The target was an antibiotic biosynthesis monooxygenase from Rhodobacterales, and the sequence used may represent a single domain of it.

Target sequence: MYSRIFTFCFQSLDAAKIGVGHLSTEIGGAIAQANIASLNILLHKEGKVTMVVRFDSLEDMNRFTQEQSRVLAGIQDVFKLREMTQNTAVSVYVFNREAATTIA

The site lay mainly on the target's β-strands, including one near the C-terminus, with a helix to one side. The binder was an 81-residue minibinder.

Starting design: PNTDEVHLFQDSDGKLRLLVIGKDIIAYAEQDKDGNVTVTVYPKNSPYAKSGAPSEADVLSRVVFTREELEAVKEEDRKLQ

Predicted structure:
């Protein structure tokens, strides 16, 4: 399993809150189409946001990179991010606590 | 979030790093002389938090990544820039 880890350093916490909403809509809306295995968006102090996008394969991850590059570049430009970085990671542990108990 | 996740990556200096998602877990990575990396995950409240050494009884997960698997991750990072 593989992940793309994005770090977005917004100019303020208020800007970061708006940015999280935007990321949730754009990337969250693409979960099924992009075969995203999990999406985590973490809001930190001082306007830092971490987004972790997990994939079952490198092929899905590479496709996501191609298809979402414009959206991510647009976020950097529109929000005038102080910093934006990304890394490729191996997802070495995943445990879903509530999915194991849900009956529907 | 209702998931605990651990992600292994290399930072800009080439050092191995872990990103941990979840409030009740801790993880660490150790690289051997052959370049293989072992990632061990255990509960934050384990005796490890007190002594700095993990107990086998407390281990939630242990995964080994070969040098070849780590090189695949490194190659993907080179594509980023």
């Amino acid at each position: 399993m593989y992940s793309r880890i994005f770090t977005f350093c917004f100019q303020s916490l208020d800007a970061a809150k708006i940015g999280v909403g935007h990321l949730s809509t754009e990337i969250g809306g693409a979960i099924a189409q992009a075969n995203i295995a999990s999406l985590n968006i973490l809001l930190h102090k001082e306007g830092k946001v971490t987004m972790v996008v997990r994939f079952d394969s490198l092929e899905d991850m590479n496709r996501f990179t191609q298809e979402q590059s414009r959206v991510l570049a647009g976020i950097q430009d529109v929000f005038k991010l102080r910093e934006m970085t990304q890394n490729t990671a191996v997802s070495v542990y995943v445990f879903n606590r509530e999915a194991a108990t849900t009956i529907a | 979030p209702n998931t605990d996740e651990v992600h292994l990556f290399q930072d800009s200096d080439g050092k191995l790093r872990l990103l941990v998602i979840g409030k009740d877990i801790i993880a660490y990575a150790e690289q051997d002389k052959d370049g293989n990396v072992t990632v061990t995950v255990y509960p934050k409240n384990s005796p490890y938090a007190k002594s700095g050494a993990p107990s086998e009884a407390d281990v939630l997960s242990r995964v080994v990544f070969t040098r070849e698997e780590l090189e695949a991750v490194k190659e993907e990072d080179r594509k980023l820039q």

The binder's first strand paired through backbone hydrogen bonds with the target stretch from Val90 to Arg97, while its helix lay near target Thr88. All structures and binding effects described here are model predictions, and experiments might show something different.

## Variant 1: Leu8→Lys

Leu8, in the binder's first strand, shared a backbone hydrogen bond with target Val90. Lysine here was predicted to weaken binding greatly, so the starting design remained the current lead. The variant could not be placed reliably on the target. A charged side chain beside the target's valines may have disrupted the strand pairing.

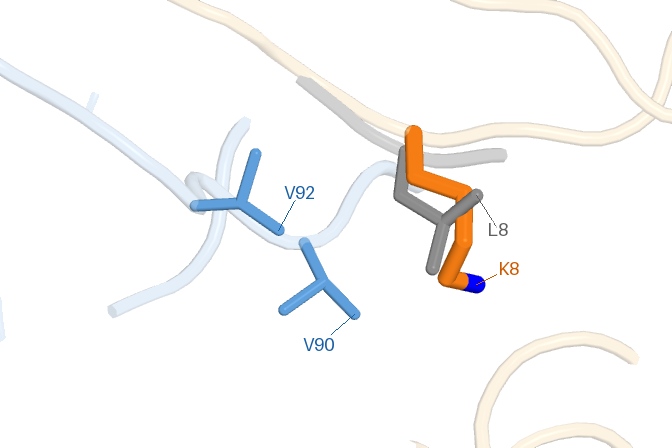
Leu8→Lys near target Val90 and Val92, with the old side chain in gray, the new one in orange and target residues in blue. In every panel, a dashed line is a polar contact in that particular model; only those that persist from model to model count as bonds in the text.

## Variant 2: Val6→Met/Leu80→Asp

Binder Val6 lay against target Val92 and Tyr93 and paired with their backbone, while Leu80, in the helix, touched target Arg4, Gln86 and Asn87. Together the mutations sharply lowered predicted affinity, and no dependable complex emerged. Methionine may have crowded the paired strands, or aspartate may have cost a nonpolar contact, but the effects could not be separated.

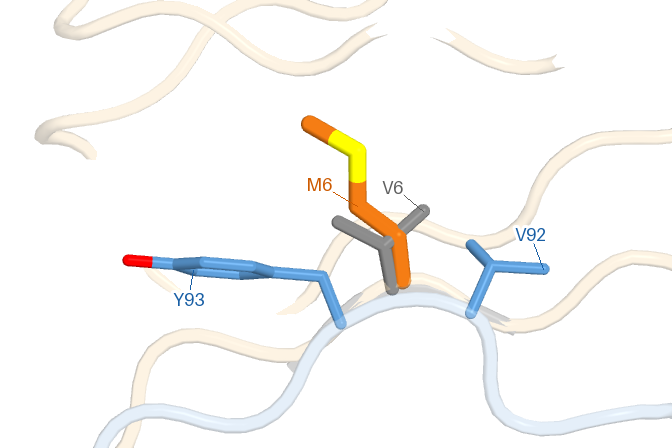
Val6→Met beside target Val92 and Tyr93.

## Variant 3: Asp77→Leu

Asp77, in the binder's helix, touched target Asn87 and Thr88 and hydrogen-bonded to the latter's backbone and side chain. Leucine made little difference to modelled binding and was not kept. It rested on Thr88 without those bonds, and binder Leu80 lost contact with target Gln86. Nonpolar packing may have roughly compensated for the polar contacts.

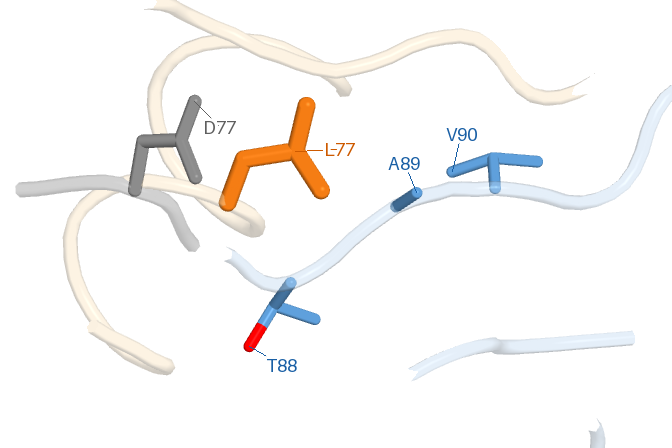
Asp77→Leu near target Thr88, Ala89 and Val90, with the old binder laid onto the new pose.

## Variant 4: Leu8→Trp/Val41→Leu

Binder Leu8 paired with target Val90, and Val41, in the fourth strand, touched target Tyr93. This variant showed much poorer predicted binding than the current lead, and its position on the target was uncertain. The bulky indole was a plausible cause, although leucine, which favors strands less than valine does, could also have contributed.

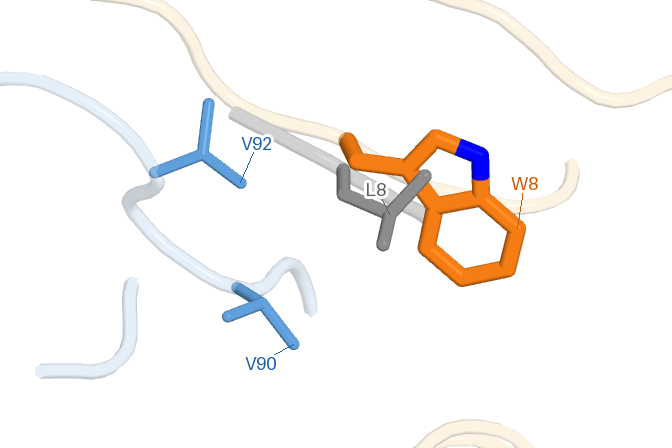
Leu8→Trp beside target Val90 and Val92.

## Variant 5: Ile21→Lys/Glu76→Tyr

Ile21, in the binder's second strand, contacted target Asn40, Leu42 and Val52, while Glu76, in its helix, met target Leu58, Met61 and Thr88. The prediction was for a poorer binder than the current lead, with no trustworthy bound arrangement. Lysine may have been ill suited to the largely nonpolar patch, or tyrosine too large beside the target helix.

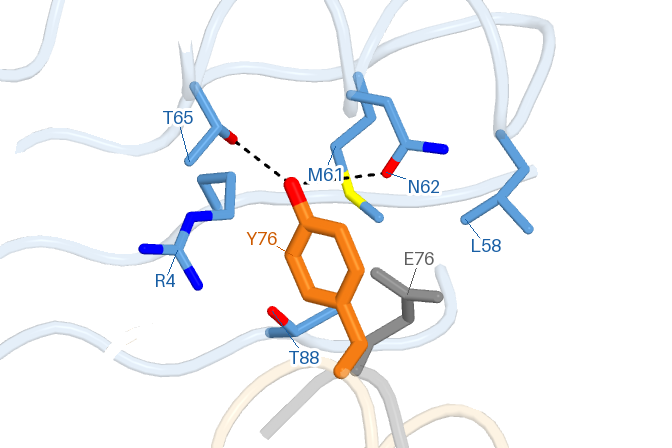
Glu76→Tyr among target Arg4, Leu58, Met61, Asn62, Thr65 and Thr88.

## Variant 6: Val6→Tyr/Glu76→Thr

Binder Val6 sat on target Val92 and Tyr93, and binder Glu76 reached target Leu58, Met61 and Thr88. Computed binding after these mutations was greatly reduced, and the complex was too uncertain to read contacts from. As with methionine, a larger residue at position 6 may have fitted badly, but threonine could also have unsettled the binder's helix.

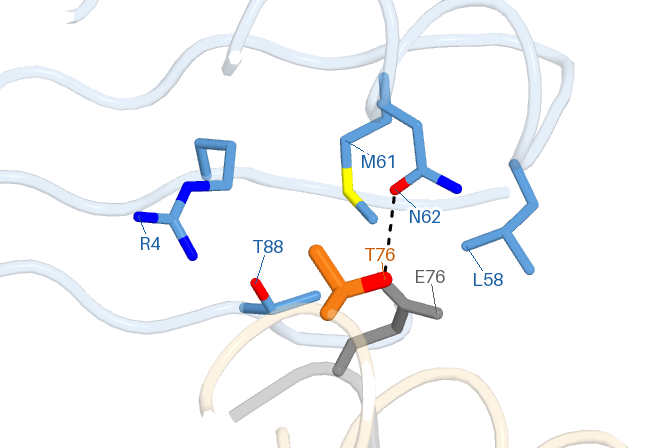
Glu76→Thr among target Arg4, Leu58, Met61, Asn62 and Thr88.

## Variant 7: Asn2→Trp

Asn2, in the binder's N-terminal loop, shared a backbone hydrogen bond with target Arg97 and both touched and hydrogen-bonded to target Glu98. Tryptophan left predicted binding about as it was and was not carried forward.

Trp2 kept the backbone bond and leaned on Arg97 in place of Glu98. Binder Thr3 gained a hydrogen bond to target Asn40, and binder Asp24 a salt bridge to Arg97. Meanwhile binder Glu5, His7 and Ile21 lost contacts with target Ser38, Ser3 and Asn40, respectively. The gains and losses may have cancelled.

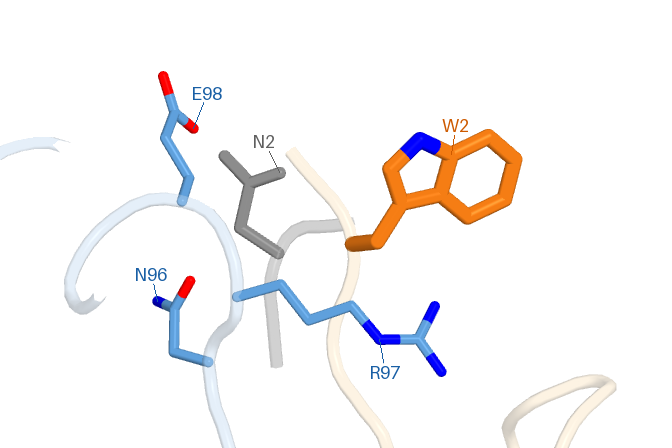
Asn2→Trp near target Asn96, Arg97 and Glu98.

## Variant 8: Leu8→Trp

Binder Leu8, the backbone partner of target Val90, was this time changed to tryptophan alone. Predicted affinity fell steeply, and no reliable binding mode was found. This mutation was therefore enough to account for the decline in variant 4. Together with the lysine result, it suggested that position 8 suited a nonpolar residue of moderate size.

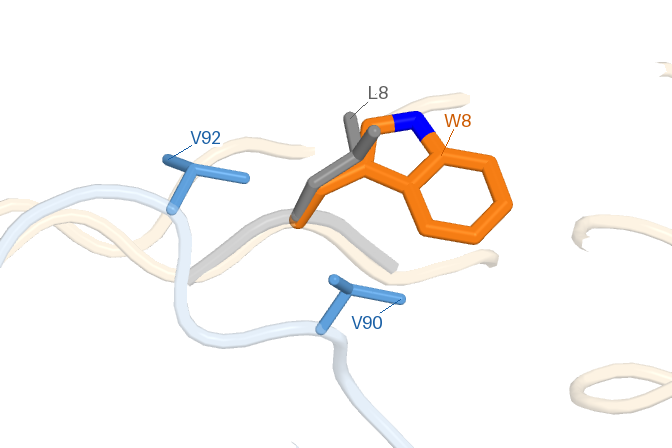
Leu8→Trp with target Val90 and Val92.

## Variant 9: Ser61→Gly

Ser61, in the binder's fifth strand, rested against target Tyr93. Glycine did not appreciably change modelled binding, and the current lead stood.

Gly61 only grazed the ring. Binder Asp4 gained packing against target Arg97, and binder Glu5 exchanged its hydrogen bond to target Asn40 for a salt bridge to target Arg54. Packing against target Ser3 and Met61 was lost. The serine's contact apparently contributed little.

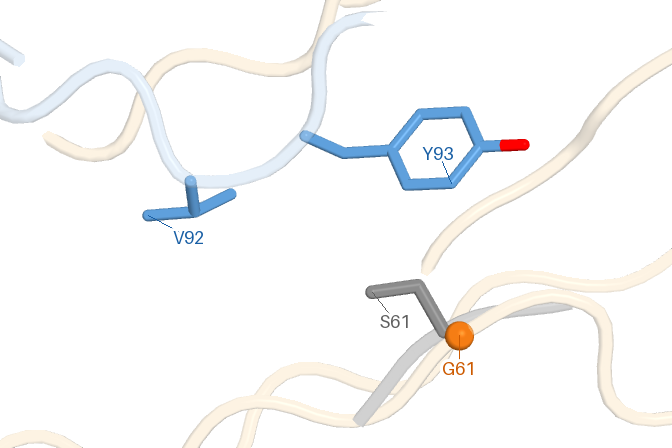
Ser61→Gly near target Val92 and Tyr93.

## Variant 10: Glu5→Leu

Glu5, in the binder's first strand, hydrogen-bonded to target Ser38 and Asn40 and touched target Val94. With leucine, the design was expected to be a poorer binder than the current lead, and it could not be positioned with confidence. Leucine's side chain cannot form hydrogen bonds, so it probably left this polar patch without a partner.

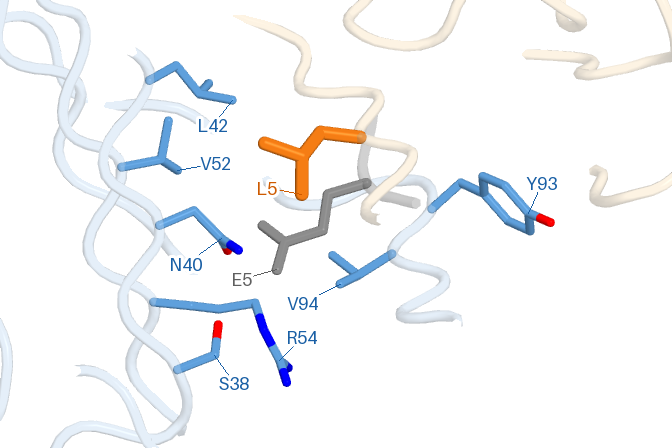
Glu5→Leu among target Ser38, Asn40, Leu42, Val52, Arg54, Tyr93 and Val94.

## Variant 11: Asp4→Ala/Ser61→Thr

Binder Asp4, in the first strand, paired with the backbone of target Phe95 and formed a salt bridge with target Arg97. Binder Ser61 touched target Tyr93. Predicted binding after both mutations was essentially unchanged, and neither was kept.

Ala4 held the backbone bond and nestled against Phe95, Thr61 still met Tyr93, and binder Thr3 lost contact with target Asn96. The salt bridge seemed dispensable, at least in this combination.

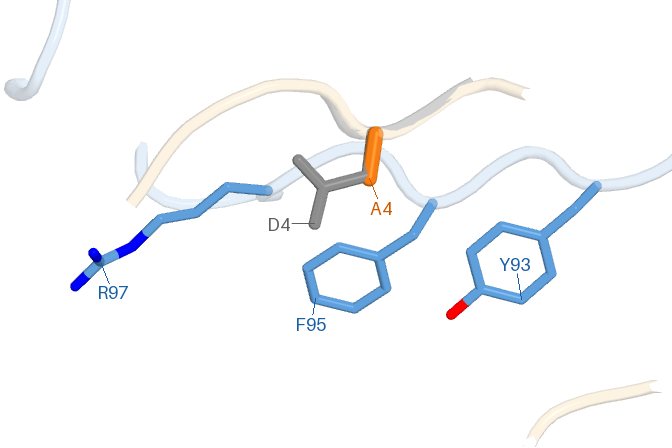
Asp4→Ala near target Tyr93, Phe95 and Arg97.

## Variant 12: Gln10→Phe

Gln10, in the binder's first strand, hydrogen-bonded through its backbone to target Asn87. Phenylalanine strengthened predicted binding, and this variant became the current lead.

The backbone bond persisted, the ring made no new target contact, and binder His7 stopped packing against target Ser3. The contacts did not explain the gain. Phenylalanine favors strands and might have steadied the binder itself.

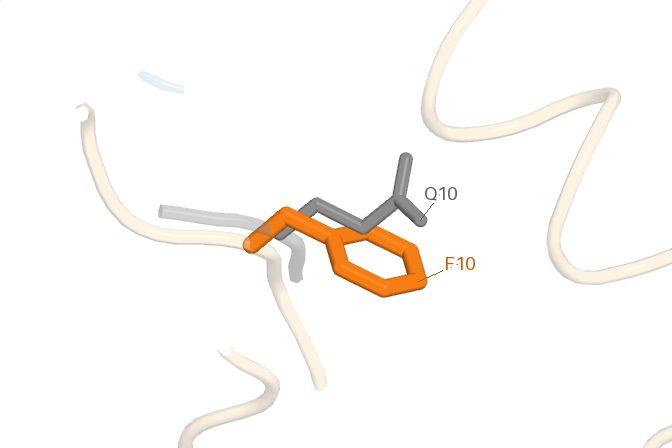
Gln10→Phe, with no target residue close enough to be drawn.

## Variant 13: Val6→Asp

Binder Val6 provided both backbone pairing and side-chain contact with target Val92 and Tyr93. Aspartate drastically weakened predicted affinity relative to the current lead, leaving no credible bound structure. It is charged and forms strands poorly, which probably made it a bad match for this nonpolar surface. All three replacements at position 6 were consistent with a preference for a compact, β-branched hydrophobe, though only this one was tested alone.

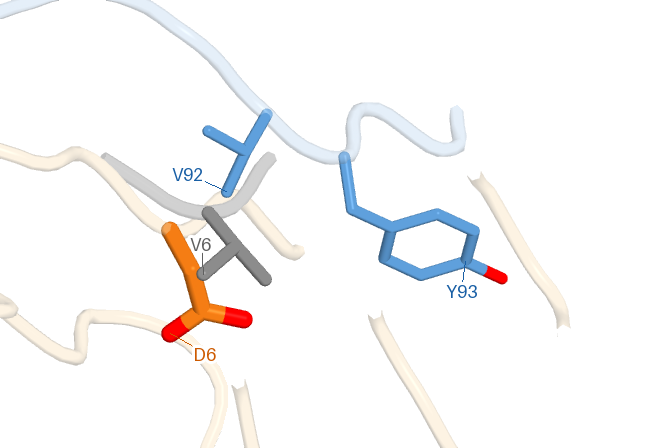
Val6→Asp beside target Val92 and Tyr93.

## Variant 14: Leu19→Met/Ser61→Val

Leu19, in the binder's second strand, touched target Ile5, and binder Ser61 lay against target Tyr93. The pair helped modelled binding, and both mutations joined Phe10 in the current lead.

Met19 reached target Thr50 as well as Ile5, and Val61 stayed on Tyr93. Binder Leu8 and Val63 gained packing against target Val90 and Val92, respectively, and binder Thr3 hydrogen-bonded to target Asn40. Binder His7 lost its bond to target Ser3, and binder Ile21 its contact with target Val52. Methionine's reach or valine's nonpolar, strand-favoring character may have improved the fit, but neither was isolated.

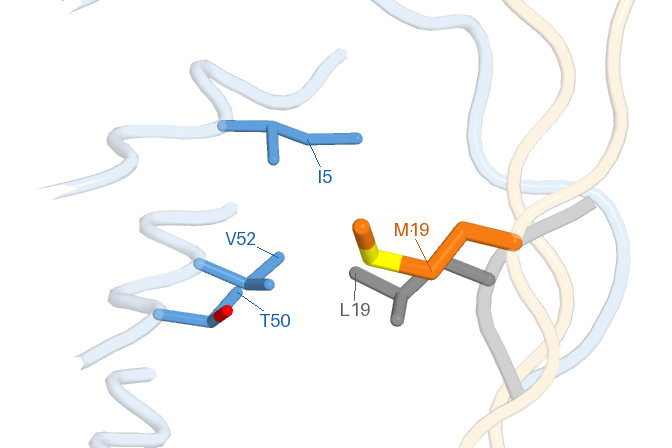
Leu19→Met near target Ile5, Thr50 and Val52.

## Variant 15: Asp77→Leu/Leu80→Tyr

In the binder's helix, Asp77 hydrogen-bonded to target Thr88, and Leu80 touched target Arg4 and Gln86. The variant showed poorer computed binding and was set aside.

Leu77 lay along target Thr88, Ala89 and Val90. Tyr80 met target Leu58, Met61 and Asn62, with backbone hydrogen bonds to Arg4 and Thr88. Binder His7 regained its bond to target Ser3, but binder Leu8 lost packing against Val90, as did binder Val39 and Val63 against target Val92. Since Asp77→Leu alone had been neutral in the starting design, tyrosine or the combination may have shifted the helix at the expense of the strand contacts.

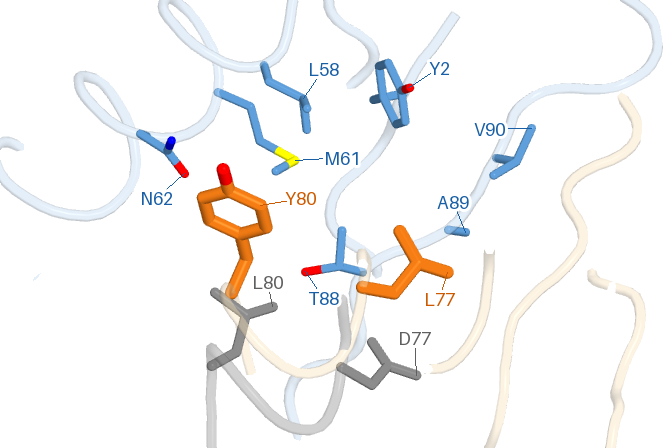
Asp77→Leu/Leu80→Tyr near target Tyr2, Leu58, Met61, Asn62, Thr88, Ala89 and Val90, with the old binder laid onto the new pose.

## Variant 16: Val41→Ile

Val41, in the binder's fourth strand, contacted target Tyr93. With isoleucine, the design was predicted to bind on a par with the current lead, so valine was retained. Ile41 still met the ring, while binder Leu8 and Leu60 lost packing against target Val90 and Tyr93, respectively. The position seemed to accept an extra methyl group without benefiting from it.

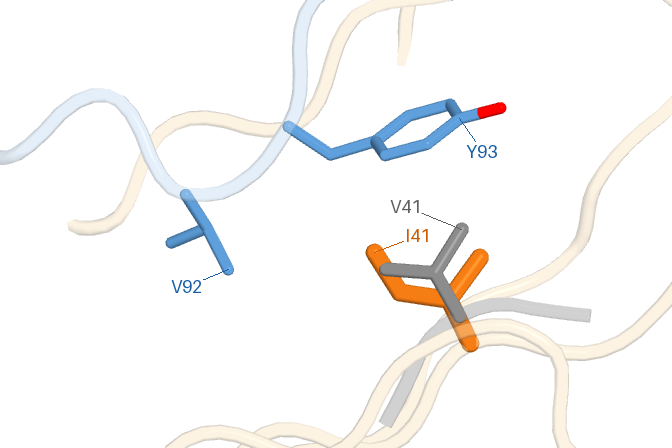
Val41→Ile near target Val92 and Tyr93.

## Variant 17: Phe65→Val

Phe65, in the binder's fifth strand, covered target Val90 and Val92. Predicted binding after the mutation was improved, and the variant became the current lead.

Val65 touched only Val90, and binder Val73 gained contact with target Tyr2. Binder Leu8, Leu60 and Glu76 lost packing against target Val90, Tyr93 and Leu58, respectively. These changes gave no clear explanation, though the smaller residue may have let the sheet and helix settle more comfortably.

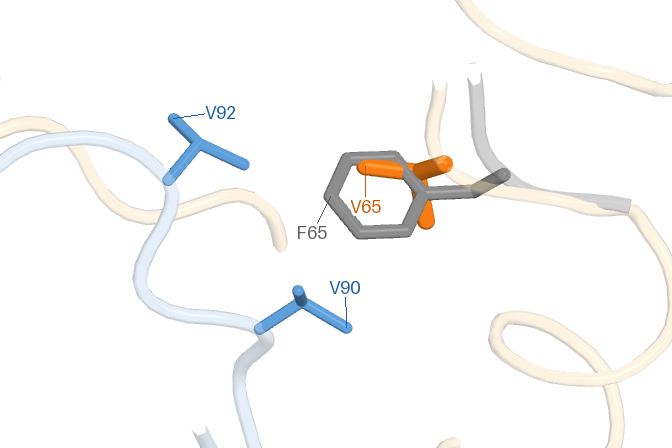
Phe65→Val beside target Val90 and Val92.

## The resulting design

Variant 17 was the best overall. It carried Gln10→Phe/Leu19→Met/Ser61→Val/Phe65→Val and ranked far above the starting design in predicted binding, with a confidently modelled interface.

Final sequence: PNTDEVHLFFDSDGKLRLMVIGKDIIAYAEQDKDGNVTVTVYPKNSPYAKSGAPSEADVLVRVVVTREELEAVKEEDRKLQ

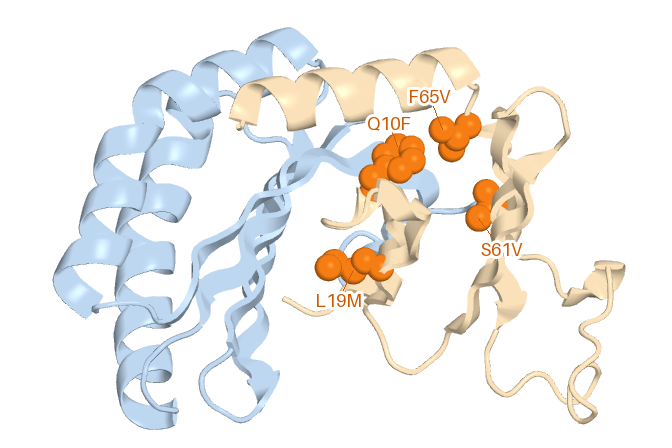
The whole final complex, with the target in pale blue, the binder in pale orange and the side chains that differ from the start as orange spheres.

## What this target wants from a binder

The predictions favored a binder strand whose positions 2, 4, 6 and 8 paired with the target backbone from Arg97 to Val90. Along it, they preferred compact valine at 6, medium-sized nonpolar leucine at 8, hydrogen-bonding glutamate at 5 facing target Asn40, and phenylalanine over glutamine at 10. The side chains at 2 and 4 appeared more forgiving.

Around that strand, the best design covered target Val90, Val92 and Tyr93 with β-branched hydrophobes at binder positions 25, 39, 41, 61, 63 and 65, with valine preferred to phenylalanine at 65. Binder Met19 and Ile21 met target Ile5 and Leu42, although Met19 and Val61 were supported only as a pair. The binder's helix added contacts around target Thr88, where the Asp77 hydrogen bonds seemed replaceable.

The predictions most strongly disfavored aspartate at 6 and lysine or tryptophan at 8, followed by leucine at 5. Larger residues at 6, lysine at 21, and replacements at 76 or 80 also appeared in variants predicted to bind worse, but only alongside other mutations, so the case for avoiding them was less certain.